# Designing a two-helix minibinder against a DUF5615 domain: a review of the interface

## The site and the starting design

The target is a DUF5615 domain-containing protein from Verrucomicrobiae. Its chosen site poses a mixed problem: a greasy strip runs between acidic and basic side chains, so a binder must bury nonpolar surface while matching charges of both signs.

Target sequence: MKETKFLIDAQLPPALARFLAAKTGTAIHVADLGAKDAADSWIWEKALSEGWVLVTKDEDFPMRAALAKDAPVIVWIRFGNTSRKELLRRIEPMVDLWIERIGEGERLLEVR

Starting binder, 74 residues: QNMAEFKSFADYFLYLARRLRRVEADEGEDSPEAREIRREIRRVLREYYAYKRRRRGRRGRRRRRRRRRRRRRQ

Modelled complex:
């Protein structure tokens, strides 16, 4: 409730974590934890147990969440492949809305 | 309802999962409709993972060290 913190999946660039951390105060990329090759189950459990919002391009996480009893909050980036620069440009105006929607109880945010 | 009405496996799967939760709330977890939706979910997942296996197999055949060739200057 107090602070939104983001865990960025390996498919997304580390620059996104730095960008989000600068805007929100807390964001890390799985590579920063030495976990860029970590199994999806490890990433899931870390997000769930520690209260991270999981940011991913992988549809497997939202699909798993739809049937799970407990799931982390997921931001699912659904627009296709972009450069790192274009990714950040598109996400920047959305971050405040993500935080607002998550604070209102939204558990899955689809970014198109 | 079928997959052809949806843009992706994930969209159809999410539709089915949401529908299952509604049916379970309205008719019970073991209702005929809930069982039917679970069967369709299993079918979609089989197709999804079969698709991913084909892509992974193709990627495996294409995984060659030549893409990152070391240029040796002797």
């Amino acid at each position: 409730m107090k602070e939104t913190k983001f865990l960025i999946d390996a498919q997304l660039p580390p620059a996104l974590a730095r960008f989000l951390a600068a805007k929100t105060g807390t964001a890390i990329h799985v590579a920063d934890l030495g976990a860029k090759d970590a199994a999806d189950s490890w990433i899931w459990e870390k997000a769930l147990s520690e209260g991270w919002v999981l940011v991913t391009k992988d549809e497997d996480f939202p699909m798993r969440a739809a049937l799970a009893k407990d799931a982390p909050v997921i931001v699912w980036i659904r627009f296709g492949n972009t450069s790192r620069k274009e990714l950040l440009r598109r996400i920047e105006p959305m971050v405040d809305l993500w935080i607002e929607r998550i604070g209102e109880g939204e558990r899955l945010l689809e970014v198109r | 309802q079928n997959m052809a009405e949806f843009k992706s496996f994930a969209d159809y799967f999410l539709y089915l999962a949401r529908r299952l939760r509604r049916v379970e709330a309205d008719e019970g977890e073991d209702s005929p409709e809930a069982r039917e939706i679970r069967r369709e979910i299993r079918r979609v997942l089989r197709e999804y993972y079969a698709y991913k296996r084909r892509r992974r197999g193709r990627r495996g055949r294409r995984r060659r060290r030549r893409r990152r060739r070391r240029r040796r200057r002797q």

All structures and effects described here were computed from models of the interface; none was measured at the bench.

On the target, E59, D60, M63, A65, A66 and L67 lay in helices, W76, L108 and E110 in strands, and A68, R78, E106 and R112 in loops. Two binder helices covered them. Helix 1 offered A10, F13, L14 and A17 to the nonpolar strip, D11 to target R78 and R112, R18 to target E110, and R21 to exposed backbone. Helix 2 brought Y48 and K52 to the acidic pair E59 and D60. Binder K7, in a loop, sat near target R112, a meeting of like charges.

## Helix 1 over the A66–A68 backbone

The first variant combined A17Q and R21Q, written A17->Q and R21->Q. Binder A17 had rested against target A66, while the side chain of R21 had hydrogen-bonded to the backbone of target A66 and A68. The pair was expected to reduce affinity greatly, and the baseline stood. Neither glutamine had a reliably predicted position. A plausible reason is that glutamine put a larger, polar group on the alanine contact and gave up arginine's charge and reach, but the two effects were not separated.

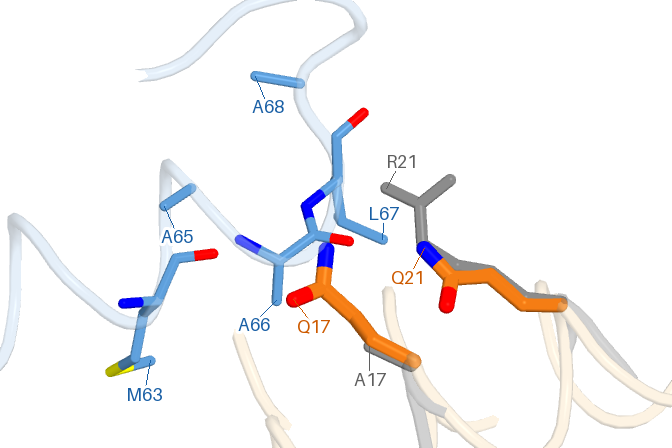
Binder edits R21->Q and A17->Q, laid onto the earlier design's pose, near target M63, A65, A66, L67 and A68; the old side chains are gray, the new ones orange and the target residues blue. In every panel, a dashed line is a polar contact in that particular model; only those that persist from model to model count as bonds in the text.

## Helix 2 at the acidic pair

The next variant carried K7->Q and Y48->L. Binder K7 had faced the like charge of target R112; Y48 had hydrogen-bonded to target E59 and D60 and lain against both, as well as M63. The predicted effect was negative, so the baseline was kept. L48 touched only M63, and Q7 made little contact with R112. Binder K52 gained a salt bridge with E59, which evidently did not compensate. Leucine's inability to hydrogen-bond to the acids probably contributed.

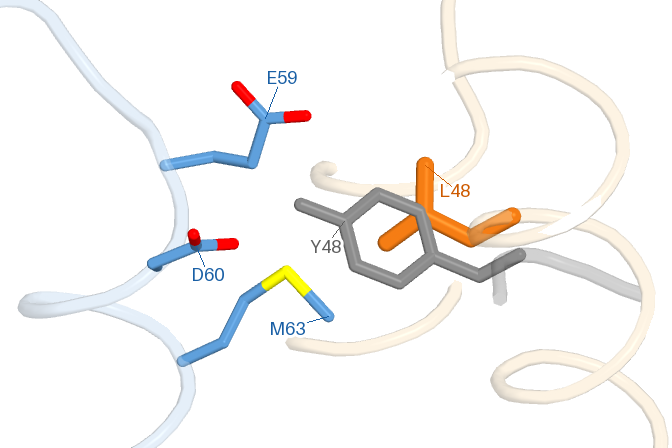
Binder edit Y48->L beside target E59, D60 and M63.

A further variant tried K7->R, Y48->R and K52->R together. Y48 still had its hydrogen bonds to the acidic pair, and K52 its salt bridge with target D60. This set was expected to enhance affinity and became the new baseline. R48 formed salt bridges with both E59 and D60 while still touching M63; R52 kept its bridge to D60, and R7 remained near R112 with the same charge. The added positive charge opposite two acids likely helped, though the edits were not tested singly.

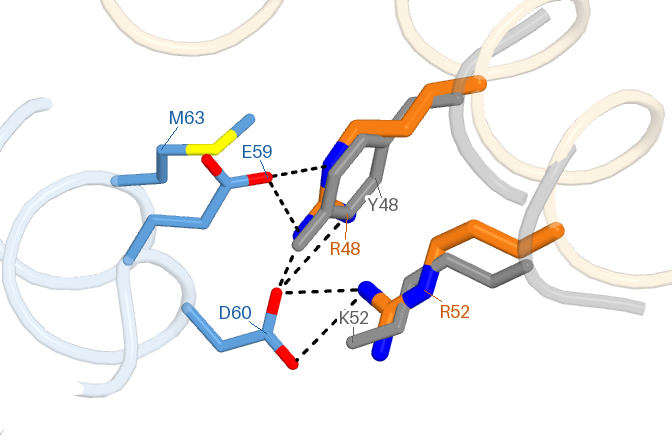
Binder edits Y48->R and K52->R beside target E59, D60 and M63.

## The nonpolar strip around M63 and L67

From that baseline, a variant took R7->P, F13->V and R52->K. Binder F13 had spanned target M63 and L67, R52 had bridged to D60, and R7 had sat by R112. No appreciable change in affinity was predicted, and the baseline stayed. V13 kept M63 but let go of L67, K52 retained the D60 bridge, and P7 had no lasting contact. Binder L14 newly reached M63 and L108, and R38 reached L67, while A10 lost E59. These gains may have offset the smaller side chain at 13.

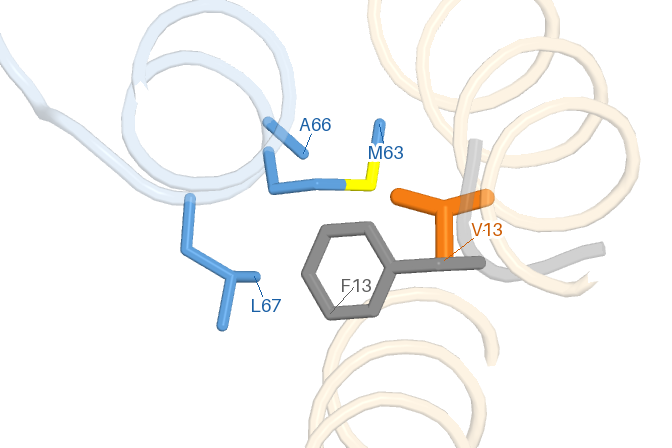
Binder edit F13->V near target M63, A66 and L67.

Another variant joined R7->K, L45->F and R48->S. L45 had made only slight contact with target M63, whereas R48 had bridged E59 and D60 and touched M63. The predicted effect was again close to neutral, and the edits were not carried forward. F45 now lay against D60, M63 and R64, but S48 kept only a hydrogen bond to E59. The pose moved: F13 exchanged L67 for P62, A66 and W76, and A10 lost E59 and M63. Aromatic contact gained and charge pairing lost may have roughly cancelled.

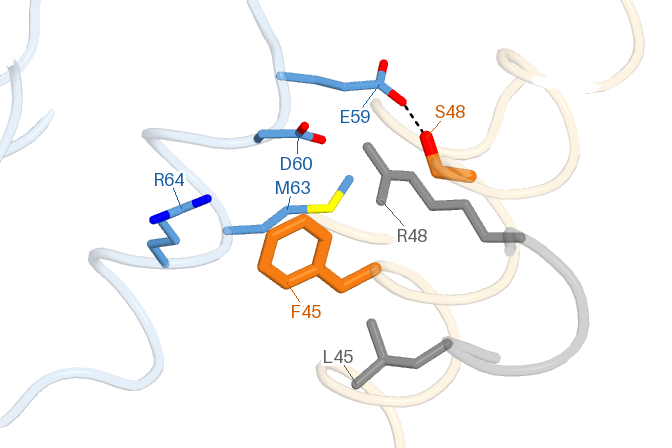
Binder edits R48->S and L45->F near target E59, D60, M63 and R64.

F13->V then returned, this time with R61->S. F13 still touched target M63 and L67; binder R61 touched nothing on the target. The pair was expected to enhance affinity, and it was adopted as the baseline. V13 held M63 alone, while L14 gained M63 and L108 and R21 gained a side-chain hydrogen bond to the backbone of A65. A10 lost E59. The smaller residue at 13 may have let its neighbors sit closer, but the earlier neutral result with the same edit leaves its own contribution open, and the contacts do not explain any effect of S61.

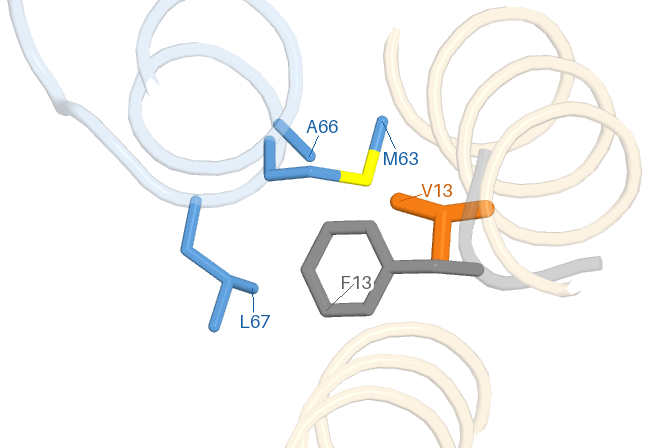
Binder edit F13->V, in the variant with R61->S, near target M63, A66 and L67.

The following variant changed R21->A, I41->L and L45->R. The side chain of R21 had hydrogen-bonded to the backbone of target A65 and A66, I41 had covered L67, and L45 had covered M63. A large loss of affinity was predicted, and the baseline held. None of the three new residues was placed reliably. Alanine could not replace arginine's side-chain hydrogen bonds, and a charge at 45 suited nonpolar M63 poorly; either could have contributed.

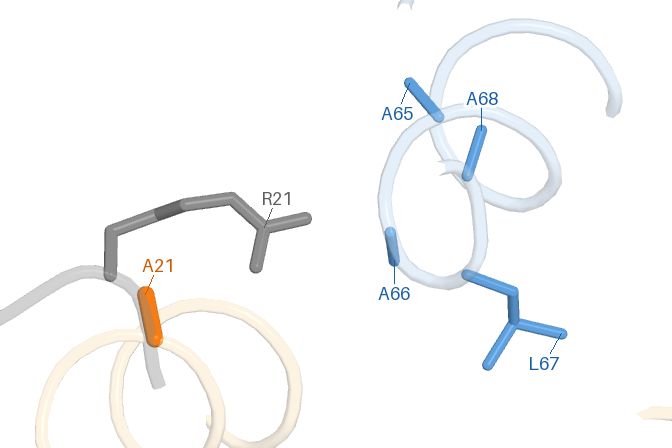
Binder edit R21->A near target A65, A66, L67 and A68.

## The L108 strand and its charged flanks

Attention moved to L14->V, paired with R48->K. Binder L14 had touched target M63, W76, L108 and E110; R48 had bridged E59 and D60 and lain against E59 and M63. The computed affinity hardly changed, so the baseline remained. V14 kept only L108, but R18 gained a salt bridge with E106 and a side-chain hydrogen bond to the backbone of L108. K48 kept E59 and M63 but lost D60. The new R18 contacts may have paid for the losses.

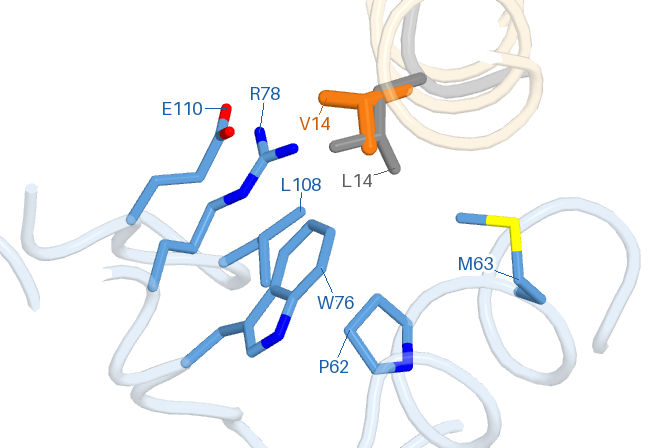
Binder edit L14->V near target P62, M63, W76, R78, L108 and E110.

D11->P came with R65->Q. Binder D11 had formed salt bridges with target R78 and R112, despite the like charge of nearby E110; R65 had no target contact. The predicted effect was strongly negative, and the baseline was unchanged. Neither new residue could be placed with confidence. Proline has no charge to offer the two arginines, a likely cause of the loss.

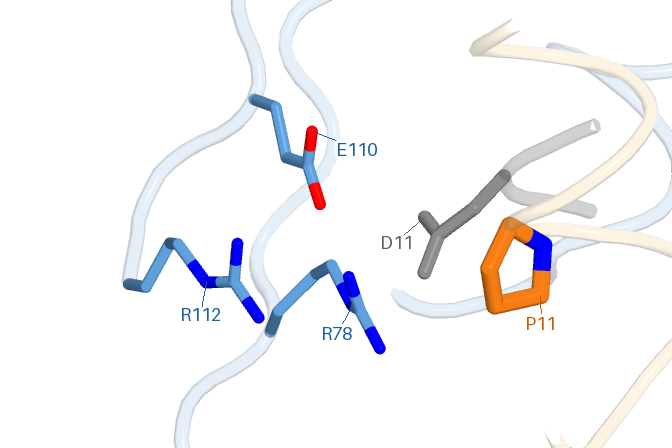
Binder edit D11->P near target R78, E110 and R112.

A variant with A10->V, R18->F and R69->I followed. A10 had rested on target M63, R18 had made only marginal contact with E110 in this baseline, and R69 had touched nothing. Affinity was expected to fall sharply, and the edits were dropped. No trustworthy placement emerged for any of them. Phenylalanine removed a positive charge from an acidic neighborhood, but the blame cannot be divided among the three.

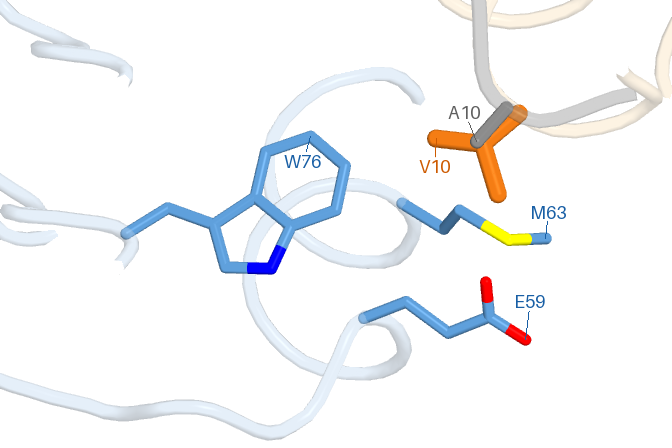
Binder edit A10->V near target E59, M63 and W76.

Next came A17->V with R66->I. A17 had touched target A66, and R66 had been free of the target. The prediction was a severe loss, and the baseline stood. V17 actually reached both A66 and L67, yet the pose shifted: L14 lost M63 and L108, and R21 lost its hydrogen bond to the A65 backbone, although A10 regained E59. The bulkier side chain may have cost more around it than it gained.

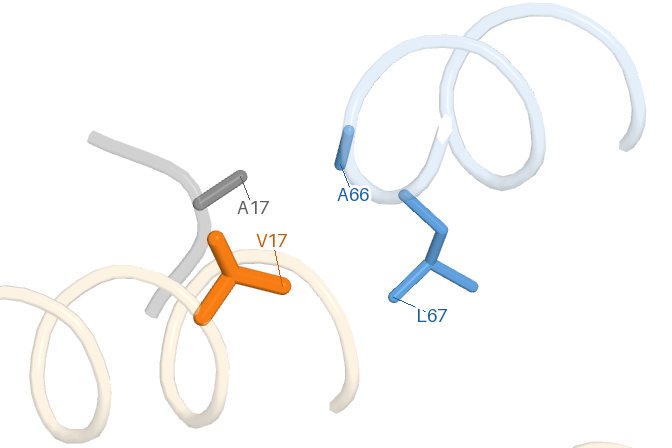
Binder edit A17->V near target A66 and L67.

D11->E and L14->F were tried together. D11 had bridged target R78 and R112, and L14 had touched M63, W76, L108 and E110. This was also expected to reduce affinity greatly, leaving the baseline in place. Neither residue settled into a dependable pose. Glutamate kept the charge, so charge alone did not suffice; the greater size of both side chains may have been at fault.

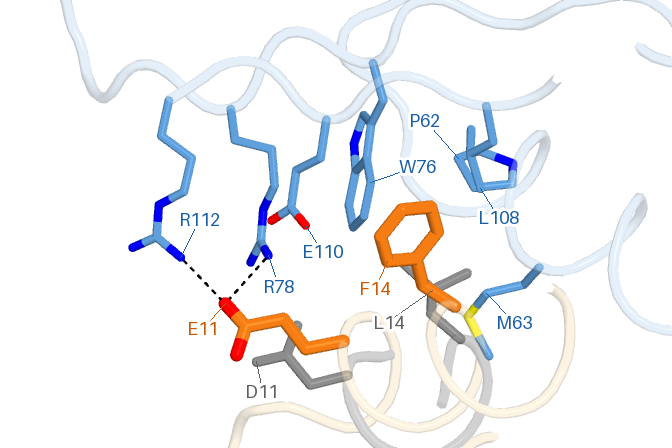
Binder edits L14->F and D11->E near target P62, M63, W76, R78, L108, E110 and R112.

L14->V appeared again, now with F9->Y. L14 had the same four target contacts as before, and F9 had none. The predicted effect was positive, and this variant became the baseline. V14 kept L108, and R18 again gained the E106 salt bridge and the side-chain hydrogen bond to the L108 backbone. That exchange plausibly helped, but it had also accompanied a neutral result. Y9 still made no target contact, so its role is unexplained.

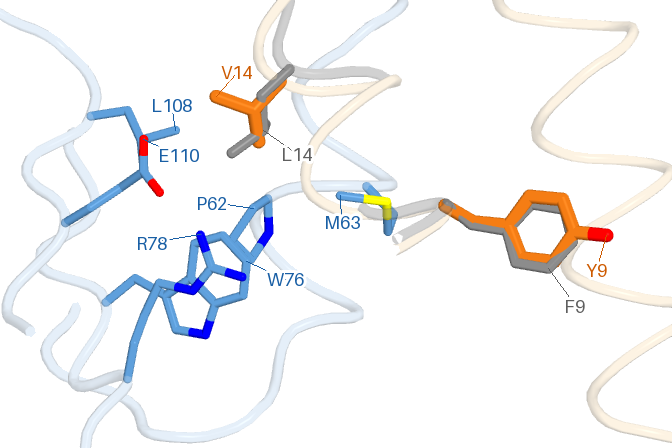
Binder edits L14->V and F9->Y near target P62, M63, W76, R78, L108 and E110.

## Fit along helix 1

A17->Y was combined with L20->T. A17 had rested on target A66, and L20 had only grazed it. Affinity was expected to decrease, and the baseline stayed. Y17 touched A65, A66 and L108, but the pose shifted and R21 lost its hydrogen bonds to the A65 and A66 backbone, moving against R107. L45 gained L67 as R38 lost it, and T20 made no lasting contact. Tyrosine's bulk may have displaced the better-matched R21 contacts.

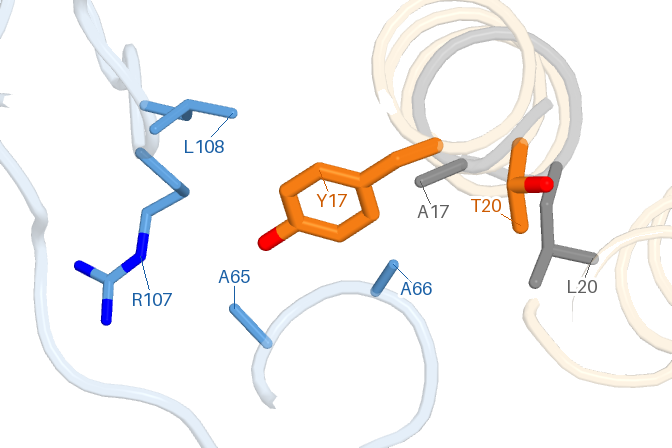
Binder edits A17->Y and L20->T near target A65, A66, R107 and L108.

R18->T was paired with L45->Q. R18 had bridged target E106 and E110 and hydrogen-bonded through its side chain to the L108 backbone; L45 had covered M63. A marked loss was predicted, and the baseline was retained. T18 had no steady contact, and Q45 made only weak ones with M63 and L67. The pose moved, costing V14 its L108 contact and R38 and R42 theirs with L67, while A10 gained E59. Losing a positive charge between two acids probably mattered.

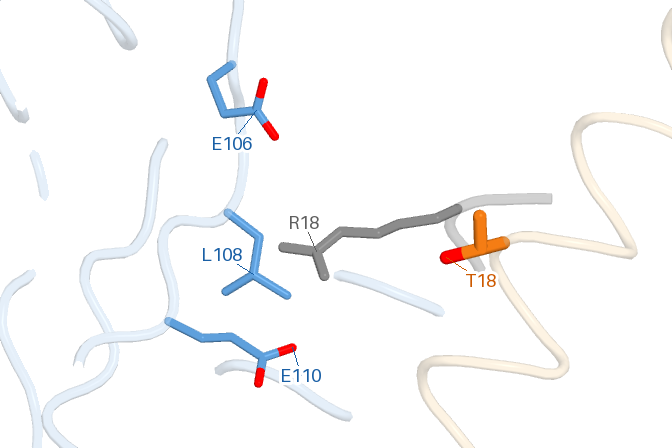
Binder edit R18->T near target E106, L108 and E110.

Finally, V13->F and V14->L were made together. V13 had touched target M63, and V14 had touched L108. The predicted effect was strongly negative, and the valines stayed. F13 spread over P62, M63, A66 and W76, and L14 turned to W76. Yet A10 exchanged M63 for W76, A17 lost A66, and R18 lost its bridge to E106. The larger side chains may have gained surface at the expense of the surrounding fit.

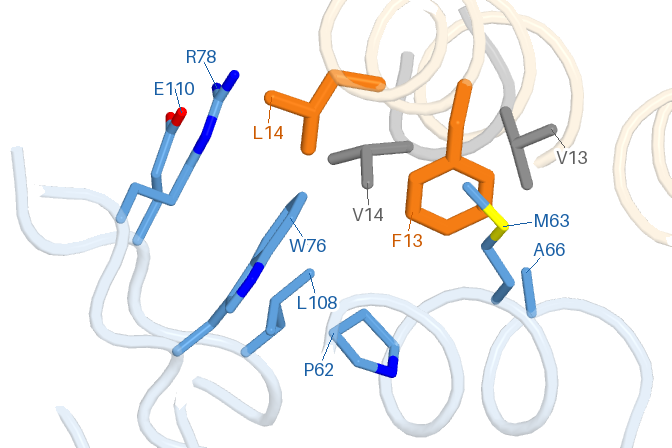
Binder edits V13->F and V14->L near target P62, M63, A66, W76, R78, L108 and E110.

The overall best was therefore the baseline with Y9, V13 and V14, which was predicted to bind far more strongly than the starting design.

Final binder: QNMAEFRSYADYVVYLARRLRRVEADEGEDSPEAREIRREIRRVLRERYAYRRRRRGRRGSRRRRRRRRRRRRQ

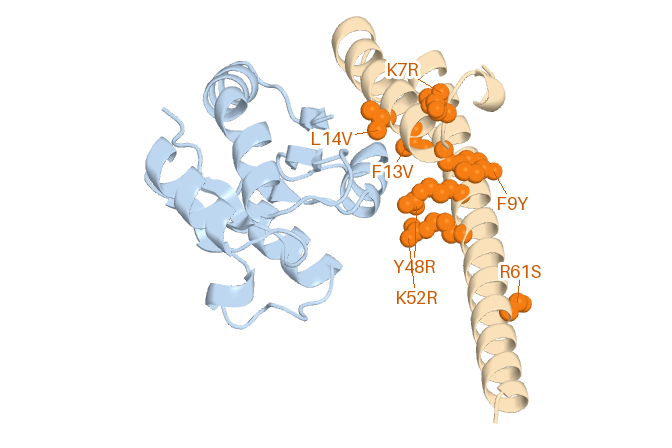
The whole final complex, with the target pale blue, the binder pale orange and the side chains that differ from the start shown as orange spheres.

## What this target wants from a binder

The predictions favor a compact helix 1 flanked by well-placed charges. Small alanines suited positions 10 and 17, against target M63 and A66; every larger residue tried at 17 came with a predicted loss, though always beside another edit. Valines at 13 and 14 suited M63 and L108 in the final setting, but each had also appeared in a neutral variant, so their separate benefits remain uncertain.

Charge needs to match locally. Aspartate at 11 faced target R78 and R112, and both replacements accompanied large predicted losses. Arginine at 18 served E106, E110 and the L108 backbone, while arginine at 21 served the A65 and A66 backbone. On helix 2, arginines at 48 and 52 answered E59 and D60; lysine appeared tolerable at either position. Nonpolar residues at 41 and 45 covered L67 and M63.

The predictions advise against trading these charged contacts for nonpolar or short polar side chains, and against judging an edit by added contact alone: several bulkier residues touched more of the target while the overall interface was predicted to weaken.